# Designing a minibinder for an M48 family peptidase

The target is an M48 family peptidase from a Candidatus Saccharibacteria bacterium.

Target sequence: MKIIQVPDVGEVQLVKHAKSRSIRMTITHTGGVRITLPKWTPYQAGTAFAHAKKDWILAHRQTEDKLQHGFAVGKFHHLYFQVNNELTSVSTRQKGSELWVSYPPQLSVDDPSVQTAARRISIKALRKQAENLLPKRLSDLADRHGFTYKSIEVRQLKARWGSCNNKQEITLNLFLMQLPWELIDYVLIHELTHTQALHHGEDFWRIFETALPGAKKMRKQLHTYKPSFAS

Starting binder: MNLSENIIIVANIDERDDYGDVDLFIFPINPEDLTEEESDFLQVSFDQDKDGELRLANIWDYGSDFDLTKEDIEELKEIAKEIIEELR

This is the structural model for those sequences.
Amino acid sequence: MKIIQVPDVGEVQLVKHAKSRSIRMTITHTGGVRITLPKWTPYQAGTAFAHAKKDWILAHRQTEDKLQHGFAVGKFHHLYFQVNNELTSVSTRQKGSELWVSYPPQLSVDDPSVQTAARRISIKALRKQAENLLPKRLSDLADRHGFTYKSIEVRQLKARWGSCNNKQEITLNLFLMQLPWELIDYVLIHELTHTQALHHGEDFWRIFETALPGAKKMRKQLHTYKPSFAS
Amino acid sequence: MNLSENIIIVANIDERDDYGDVDLFIFPINPEDLTEEESDFLQVSFDQDKDGELRLANIWDYGSDFDLTKEDIEELKEIAKEIIEELR
């Protein structure tokens, strides 16, 4: 085992594994980076790979988003912050389309307790929006294009926009509500296409392009977004 | 595509589930991909059941144009199992 330092990334762990046949990299849930090497591969190859993929590591490592006053939360809400001299702790309130985070004067917007409250009320709003909008939109697209599916569930997912298992049970990420509608529809039709073709072969793309002309061009647009507030 | 010769794999395990979701990000191993330009890749997602068995949940193509065979998917599943054991 060897530990290296990579600019902007920090510590990267290099580990040799007898069963490995390729260089592998994992990013843990805490943002730690491990590179697993085949037994006979020199550590220098792992070092070179880590430096070459530095920007990818930074883009895909989980970071806390700092939410600001006026931040748009999904399609219908905005997040606001205010100081309240009568408070001793952080308080949240939804007022129509407005999500309010009120905090005592000794704290700031950037205080961890204020940011935690802001994320919680924002996630709650996104979940409600997603649960209210995505099932009907999925159903309408499915009816329009002749798809069927067993069920739909909305969850917060860390690394994926959605999934479709072999029982045709669809799961959608509540962070879809942060995407433009055209990309939301891309994800929805993508999952519907998986009800008929689980892998990306000729049949998958044929079905997908029929339901969404230009789908292949939209792949790179989705690449620029993450399932988080930082999109 | 030969997974054993040209694949860089990154796994992400969702810590919220006891059964865990697994996401593999597959890049070609190509010296020209070591530039600052954005690299194309595939994201292959597996769901893990209570018995630890992996099932294909999704494939996301971010411009890679990789065509994965059924044999490729089985190889990726075995690689995912190895990565899960290394992380736990």
């Amino acid at each position: 085992m060897k530990i290296i330092q990579v600019p902007d990334v920090g510590e990267v762990q290099l580990v040799k594994h007898a069963k490995s046949r390729s260089i592998r990299m994992t990013i843990t849930h805490t943002g730690g980076v491990r590179i697993t090497l085949p037994k006979w591969t020199p550590y220098q190859a792992g070092t070179a790979f880590a430096h070459a993929k530095k920007d990818w590591i930074l883009a895909h490592r989980q970071t806390e988003d700092k939410l600001q006053h006026g931040f748009a939360v999904g399609k219908f809400h905005h997040l606001y912050f205010q100081v309240n001299n009568e408070l001793t702790s952080v308080s949240t309130r939804q007022k129509g389309s407005e999500l309010w985070v009120s905090y005592p004067p000794q704290l700031s917007v950037d205080d961890p307790s204020v940011q935690t409250a802001a994320r919680r009320i924002s996630i709650k709003a996104l979940r409600k929006q997603a649960e209210n909008l995505l099932p009907k939109r999925l159903s309408d697209l499915a009816d329009r294009h002749g798809f069927t599916y067993k069920s739909i569930e909305v969850r917060q997912l860390k690394a994926r926009w959605g999934s479709c298992n072999n029982k045709q049970e669809i799961t959608l990420n509540l962070f879809l509500m942060q995407l433009p509608w055209e990309l939301i529809d891309y994800v929805l039709i993508h999952e519907l296409t998986h009800t008929q073709a689980l892998h990306h072969g000729e049949d998958f793309w044929r079905i997908f392009e029929t339901a969404l002309p230009g789908a292949k061009k939209m792949r790179k647009q989705l690449h620029t977004y993450k399932p988080s507030f930082a999109s | 595509m030969n997974l054993s010769e040209n694949i860089i794999i990154v796994a992400n395990i969702d810590e919220r589930d006891d059964y865990g979701d697994v996401d593999l990000f597959i890049f070609p191993i190509n010296p020209e991909d070591l530039t600052e330009e954005e690299s194309d890749f595939l994201q292959v997602s597996f769901d893990q059941d209570k018995d630890g068995e992996l099932r294909l949940a999704n494939i996301w193509d971010y411009g890679s144009d990789f065509d994965l065979t059924k044999e490729d998917i089985e190889e990726l599943k075995e690689i995912a199992k190895e990565i899960i054991e290394e992380l736990r």

All structures and effects on binding described here are computer predictions, not measurements.

## The binder's strands and chain ends

Problem: What happens when the starting binder takes V22R and A57L?

Solution: Predicted affinity decreases, and the starting binder remains the parent. Binder A57 pairs its backbone with target C164, while V22 only grazes target R160. The candidate cannot be placed reliably, but leucine may crowd the pairing, or arginine may be repelled by R160.

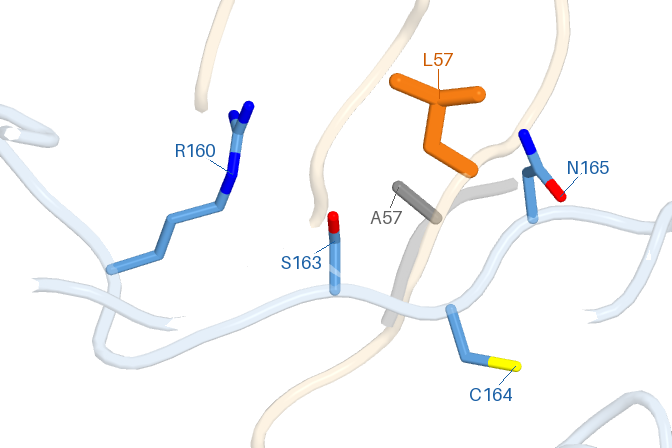
A57L near target R160, S163 and C164, with the old side chain gray, the new one orange and target residues blue. In every panel, a dashed line is a polar contact in that particular model; the text goes by what most predictions agree on, which may be fewer bonds.

Problem: How does the parent respond to V10Y with G63Q?

Solution: The candidate ranks lower and is dropped. In the first strand, binder V10 rests against target M25 and W56; loop residue G63 skims target R219 and K220. The new pose is uncertain. A rigid tyrosine ring might fit poorly, or the loop might need glycine's flexibility.

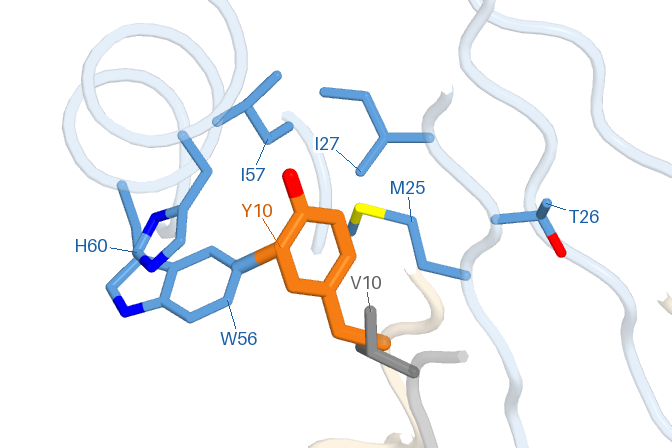
V10Y beside target M25, I27 and W56.

Problem: What comes of S4D and L87D, near opposite ends of the binder?

Solution: They are expected to enhance affinity, and the candidate becomes the parent. Binder D4 forms a salt bridge with target R21, which serine hardly reached. D87 gives up leucine's packing against target T26 and lies loosely by T28 and H29. The first strand also gains backbone hydrogen bonds to target M25 and H29, so better strand pairing may contribute alongside the charge pair.

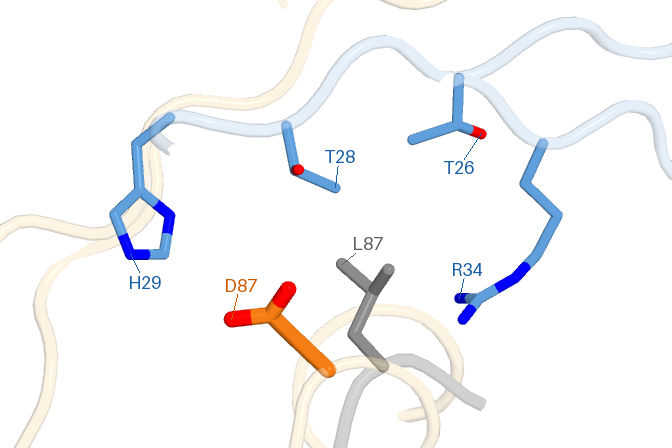
L87D near target T26, T28 and H29.

Problem: What do I59H and D61F do in the fourth strand?

Solution: The modelled interaction gets weaker, so the parent stays. Binder I59 lies against target H200 and hydrogen-bonds to it through the backbone, while D61 forms a salt bridge with target R219. No dependable pose emerges, but phenylalanine cannot make that bridge, a plausible cost.

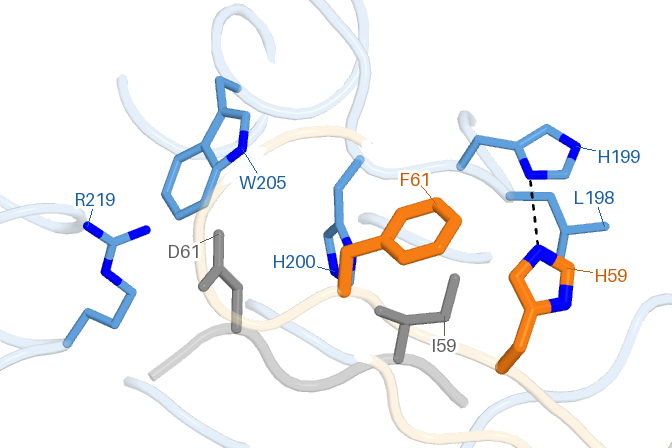
I59H and D61F near target H200 and R219.

Problem: How does the pair I8V and F46E fare?

Solution: It brings a large predicted loss and is discarded. Binder I8 nestles among target M25, F49 and W56, and the backbone of F46 hydrogen-bonds to target R160. The candidate's placement is unresolved. Valine may underfill the hydrophobic patch, or trading an aromatic ring for a charge may unsettle the third strand.

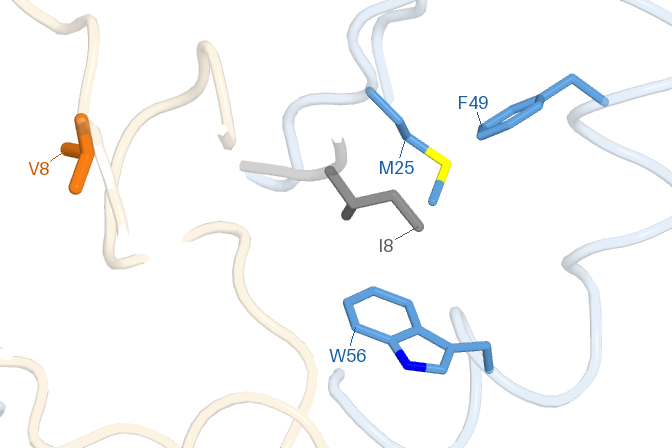
I8V by target M25, F49 and W56, with the candidate laid onto the parent's pose.

Problem: What is the effect of D4E together with A11L?

Solution: Predicted affinity falls, and neither is kept. Binder E4 preserves the salt bridge to target R21. L11, however, loses alanine's backbone hydrogen bonds to target I27 and H29, and binder I7 loses its pairing with target M25. The larger side chain at 11 seems to hinder the strands from lying together.

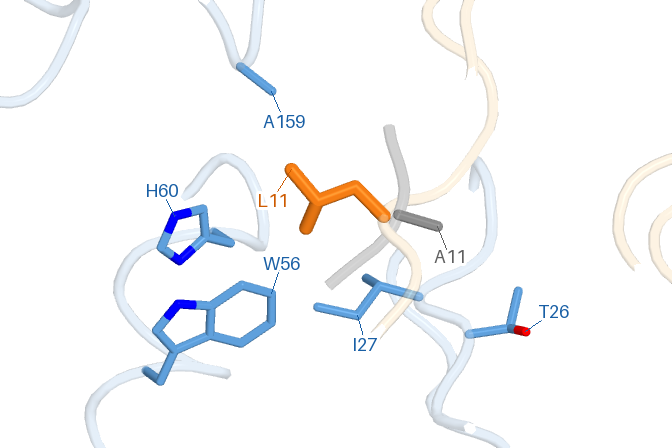
A11L beside target T26 and I27.

## The histidine cluster and the W56 patch

Problem: Where do E15K, S39H and N58D leave the design?

Solution: The candidate ranks higher and takes over as parent. Neither binder K15 nor H39 holds a steady target contact. At 58, asparagine's hydrogen bonds to target G162, E191 and H194 give way to aspartate's bonds with target H190, H194 and H200. A carboxylate accepts hydrogen bonds well and may suit these histidines despite the like charge of nearby E191, though its contribution is not isolated.

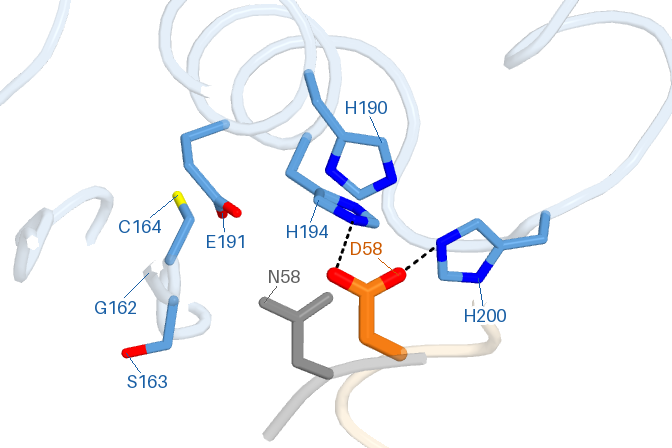
N58D among target H190, E191, H194 and H200.

Problem: What follows from combining V10M and F27Y?

Solution: The pair is expected to reduce affinity and is set aside. Binder M10 reaches target M25, F49, K53 and W56, whereas valine only brushed I27 and H60. But Y27 largely loses phenylalanine's contact with W56, the pose shifts, and binder E5 and N6 lose hydrogen bonds to target S22 and I23. These losses may outweigh the added packing.

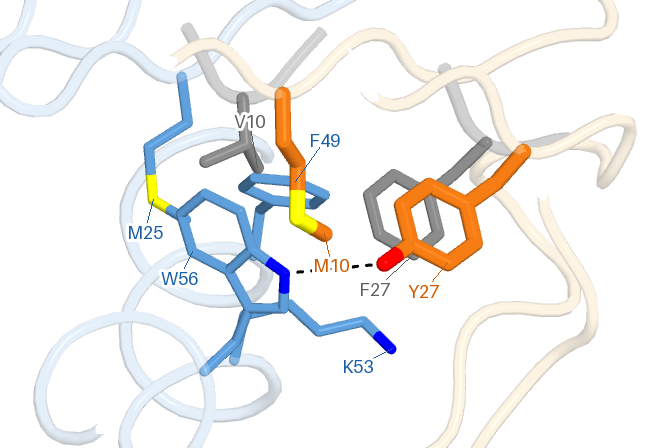
V10M and F27Y by target M25, F49, K53 and W56, with the old binder laid onto the new pose.

Problem: What if two binder aspartates change, through D23N and D58F?

Solution: The modelled interaction gets much weaker, and the parent is retained. Binder D23 forms a salt bridge with target R160, and D58 bonds to the histidine cluster. The candidate has no trustworthy pose, but asparagine lacks the charge for the first role and phenylalanine the polar atoms for the second.

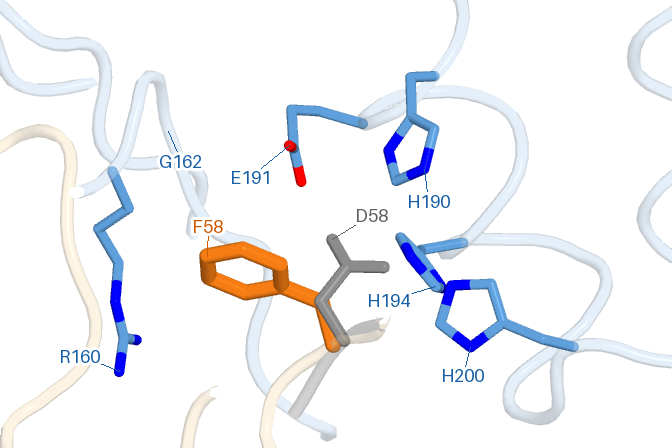
D58F near target H190, H194 and H200, with the candidate laid onto the parent's pose.

Problem: How do N12L and W60M affect the interface?

Solution: They give a predicted gain and are carried forward. Binder L12 keeps asparagine's contact with target A159 and adds H29 and Q62. M60 still touches target H190 and L222, giving up tryptophan's contacts with Y186 and H223. Elsewhere, binder P31, L34 and E38 engage target F49, K53 and H223, respectively. Leucine's wider packing or methionine's flexibility could help the binder settle.

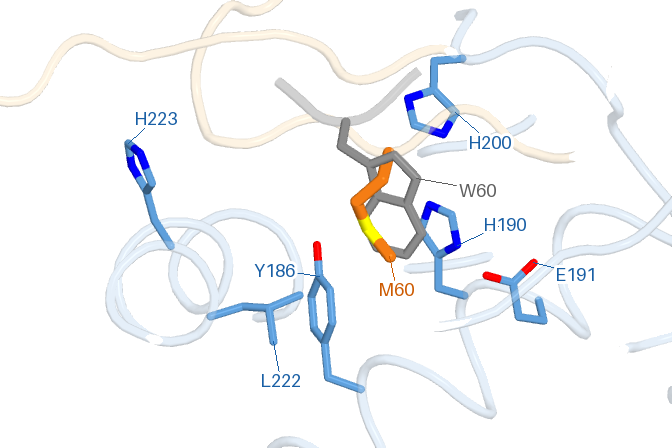
W60M among target Y186, H190, L222 and H223.

## The basic surfaces around R160 and R219

Problem: What results from D21E, E38H and I73W together?

Solution: Predicted affinity drops sharply, so all are abandoned. Binder E21 keeps the salt bridge to target R160 but loses the one to R155. H38 and W73 preserve the old contacts with target H223 and H199. Further away, binder D40 and D65 lose their bridges to target K220 and R219, which may matter more; the contacts do not reveal which substitution is responsible.

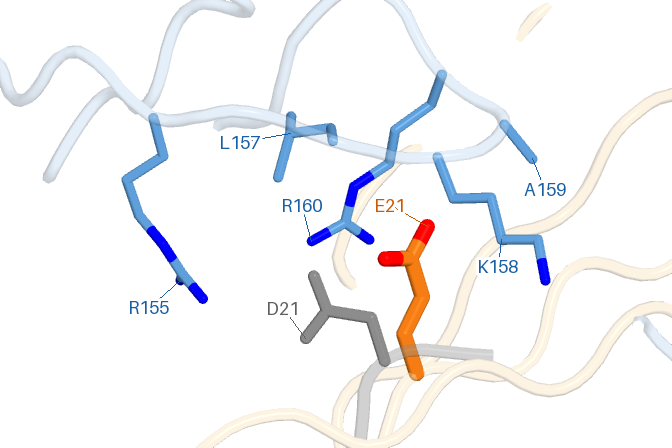
D21E near target R155 and R160.

Problem: How do the loop substitutions D40P and D67E perform?

Solution: The candidate ranks far lower and is not adopted. Binder P40 has no steady target contact, where aspartate formed a salt bridge with target K220. E67 reaches target G201, where aspartate only skimmed H200. The missing bridge and proline's constraint on the loop are plausible causes.

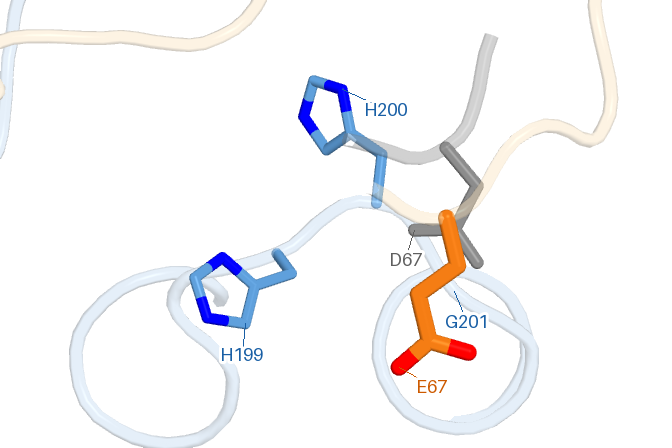
D67E near target H199, H200 and G201.

Problem: What happens when one loop takes D65N, F66H and L68D?

Solution: A large predicted loss leaves the parent in place. Binder D65 forms salt bridges with target K216 and R219, while F66 and L68 have little or no target contact. With the new pose unclear, the cause may be the neutralized charge or the loss of hydrophobic residues that support the binder's own fold.

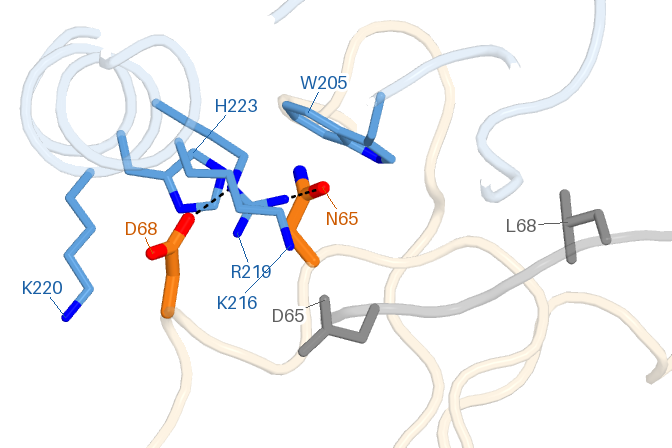
D65N and L68D near target K216 and R219.

Problem: What does Q43H do alongside the reversion D87L?

Solution: The modelled interaction weakens, and the parent keeps Q43 and D87. Binder H43 lies against target A159 and R160 but lacks glutamine's hydrogen bond to the A159 backbone, and binder D23 loses its bridge to R160. L87 gains contact with target T28, which apparently does not make up for these polar losses.

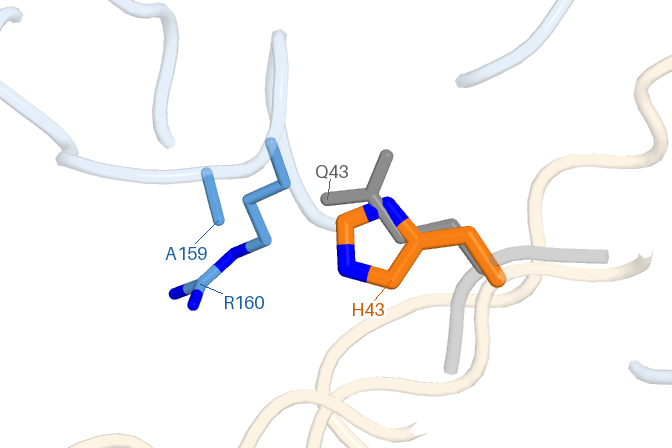
Q43H beside target A159 and R160.

## The first strand and the loops

Problem: How does the binder fare with N6A, I9E and D23Q?

Solution: They are expected to reduce affinity greatly and are rejected. Binder E9 adds a salt bridge to target R24 and backbone pairing with I23, while A6 loosens contact with target S22. Q23 still touches target R160 but cannot form aspartate's bridge. Both candidates that neutralize position 23 rank far lower, suggesting its charge matters, although each carries other substitutions.

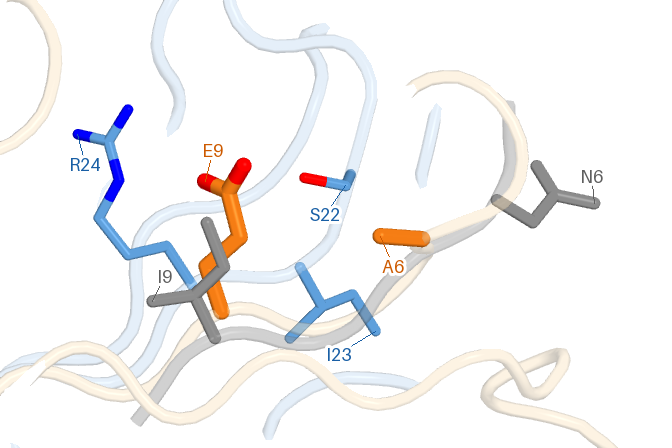
I9E and N6A by target S22, I23 and R24, with the old binder laid onto the new pose.

Problem: What is the outcome of D40E with S45L?

Solution: Predicted affinity decreases steeply, and the parent stands. Binder D40 pairs with target K220, and S45 sits against target R160. The model cannot settle on a pose. Glutamate preserves the charge, so its extra length or leucine's bulk beside R160 may be the difficulty.

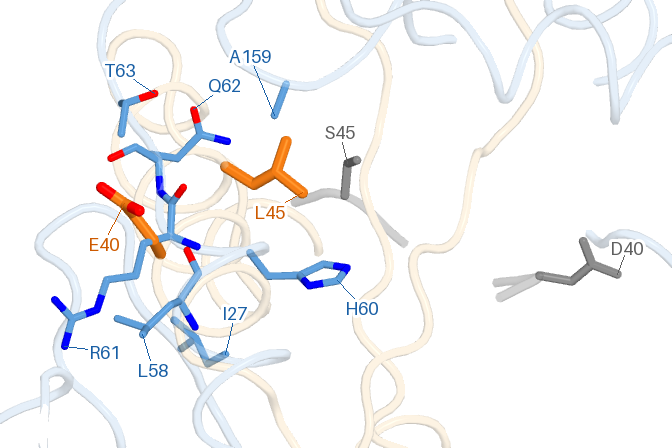
D40E and S45L with the candidate laid onto the parent's pose, showing target residues including H60, R61 and A159.

Problem: What do D14T and Y62D bring?

Solution: The candidate ranks much lower and goes no further. Binder T14 maintains contact with target K158. D62 gains a salt bridge to target R219 and still touches H223, but loses tyrosine's hydrogen bond to W161 and packing against L222. The new charge pair seems a poor substitute for a ring that both fills space and bonds.

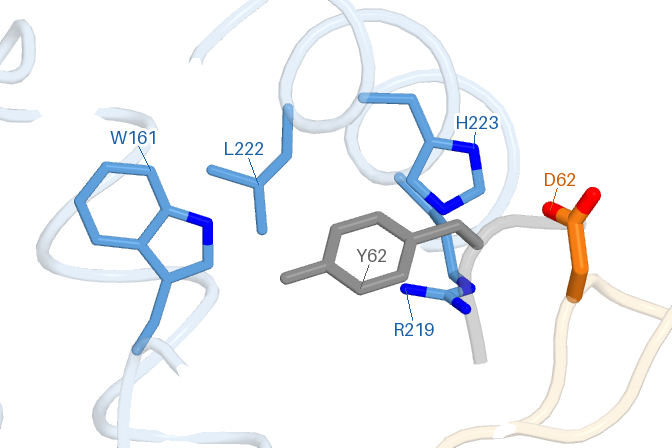
Y62D among target W161, R219, L222 and H223.

Problem: What happens when V10M is paired with D67E?

Solution: Predicted affinity increases, and both are kept. Binder M10 extends valine's contact with target W56 to M25, F49 and K53, while position 67 remains at the fringe of target H200. Binder L3 and E5 gain backbone bonds to target R21, and I9 to I23. Methionine's packing is the likelier contributor. Each substitution appeared earlier in a lower-ranked candidate, so their partners there, F27Y and D40P, or the context may explain those losses.

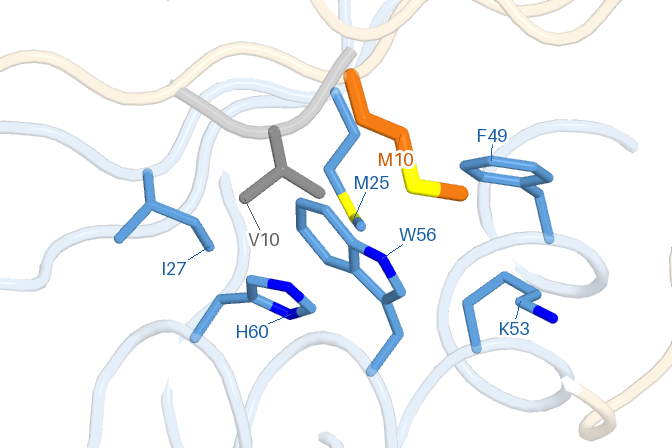
V10M among target M25, F49, K53 and W56.

## What the target wants from a binder

That candidate is the best overall, ranking far above the start with a confidently predicted interface. It carries S4D, V10M, N12L, E15K, S39H, N58D, W60M, D67E and L87D.

Final binder: MNLDENIIIMALIDKRDDYGDVDLFIFPINPEDLTEEEHDFLQVSFDQDKDGELRLADIMDYGSDFELTKEDIEELKEIAKEIIEEDR

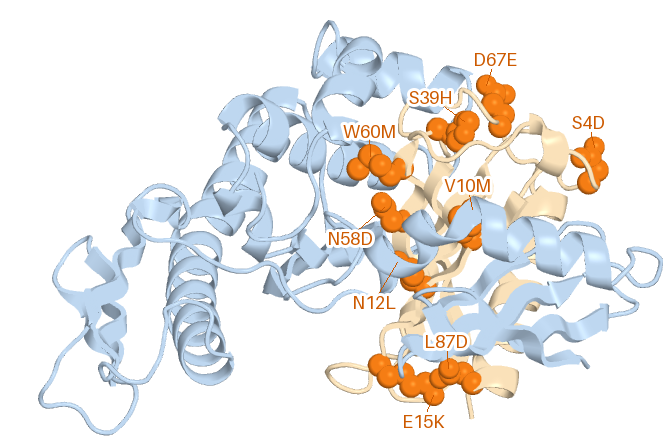
The whole final complex, with the target pale blue, the binder pale orange and side chains that differ from the start as orange spheres.

Because substitutions always came in groups, preferences at single positions are inferences. The predictions favor a first strand that pairs its backbone with target I23, M25 and I27, with small alanine at binder position 11. Hydrophobic binder I8, M10 and L12 cover the target surface formed by M25, F49, W56 and H60.

In the fourth strand, they favor small A57 opposite target C164, polar D58 near the histidine cluster, I59 against H200 and flexible M60 against H190 and L222. Binder D58's hydrogen bonds to the histidines do not persist in the final model, where the I59 backbone bonds to them. Aromatic Y62 follows, lying against target L222 and H223.

Around these strands, the predictions favor acidic binder residues facing basic target ones: D21 and D23 at R160, D40 at K220, D61 at R219, and D65 at K216 and R219. Binder Q43 supplies a hydrogen bond to the target A159 backbone. They disfavor removing those charges, lengthening D21 or D40, adding bulk at 11, 45 or 57, placing an aromatic ring at 10 or 58, and giving up established packing for a new salt bridge.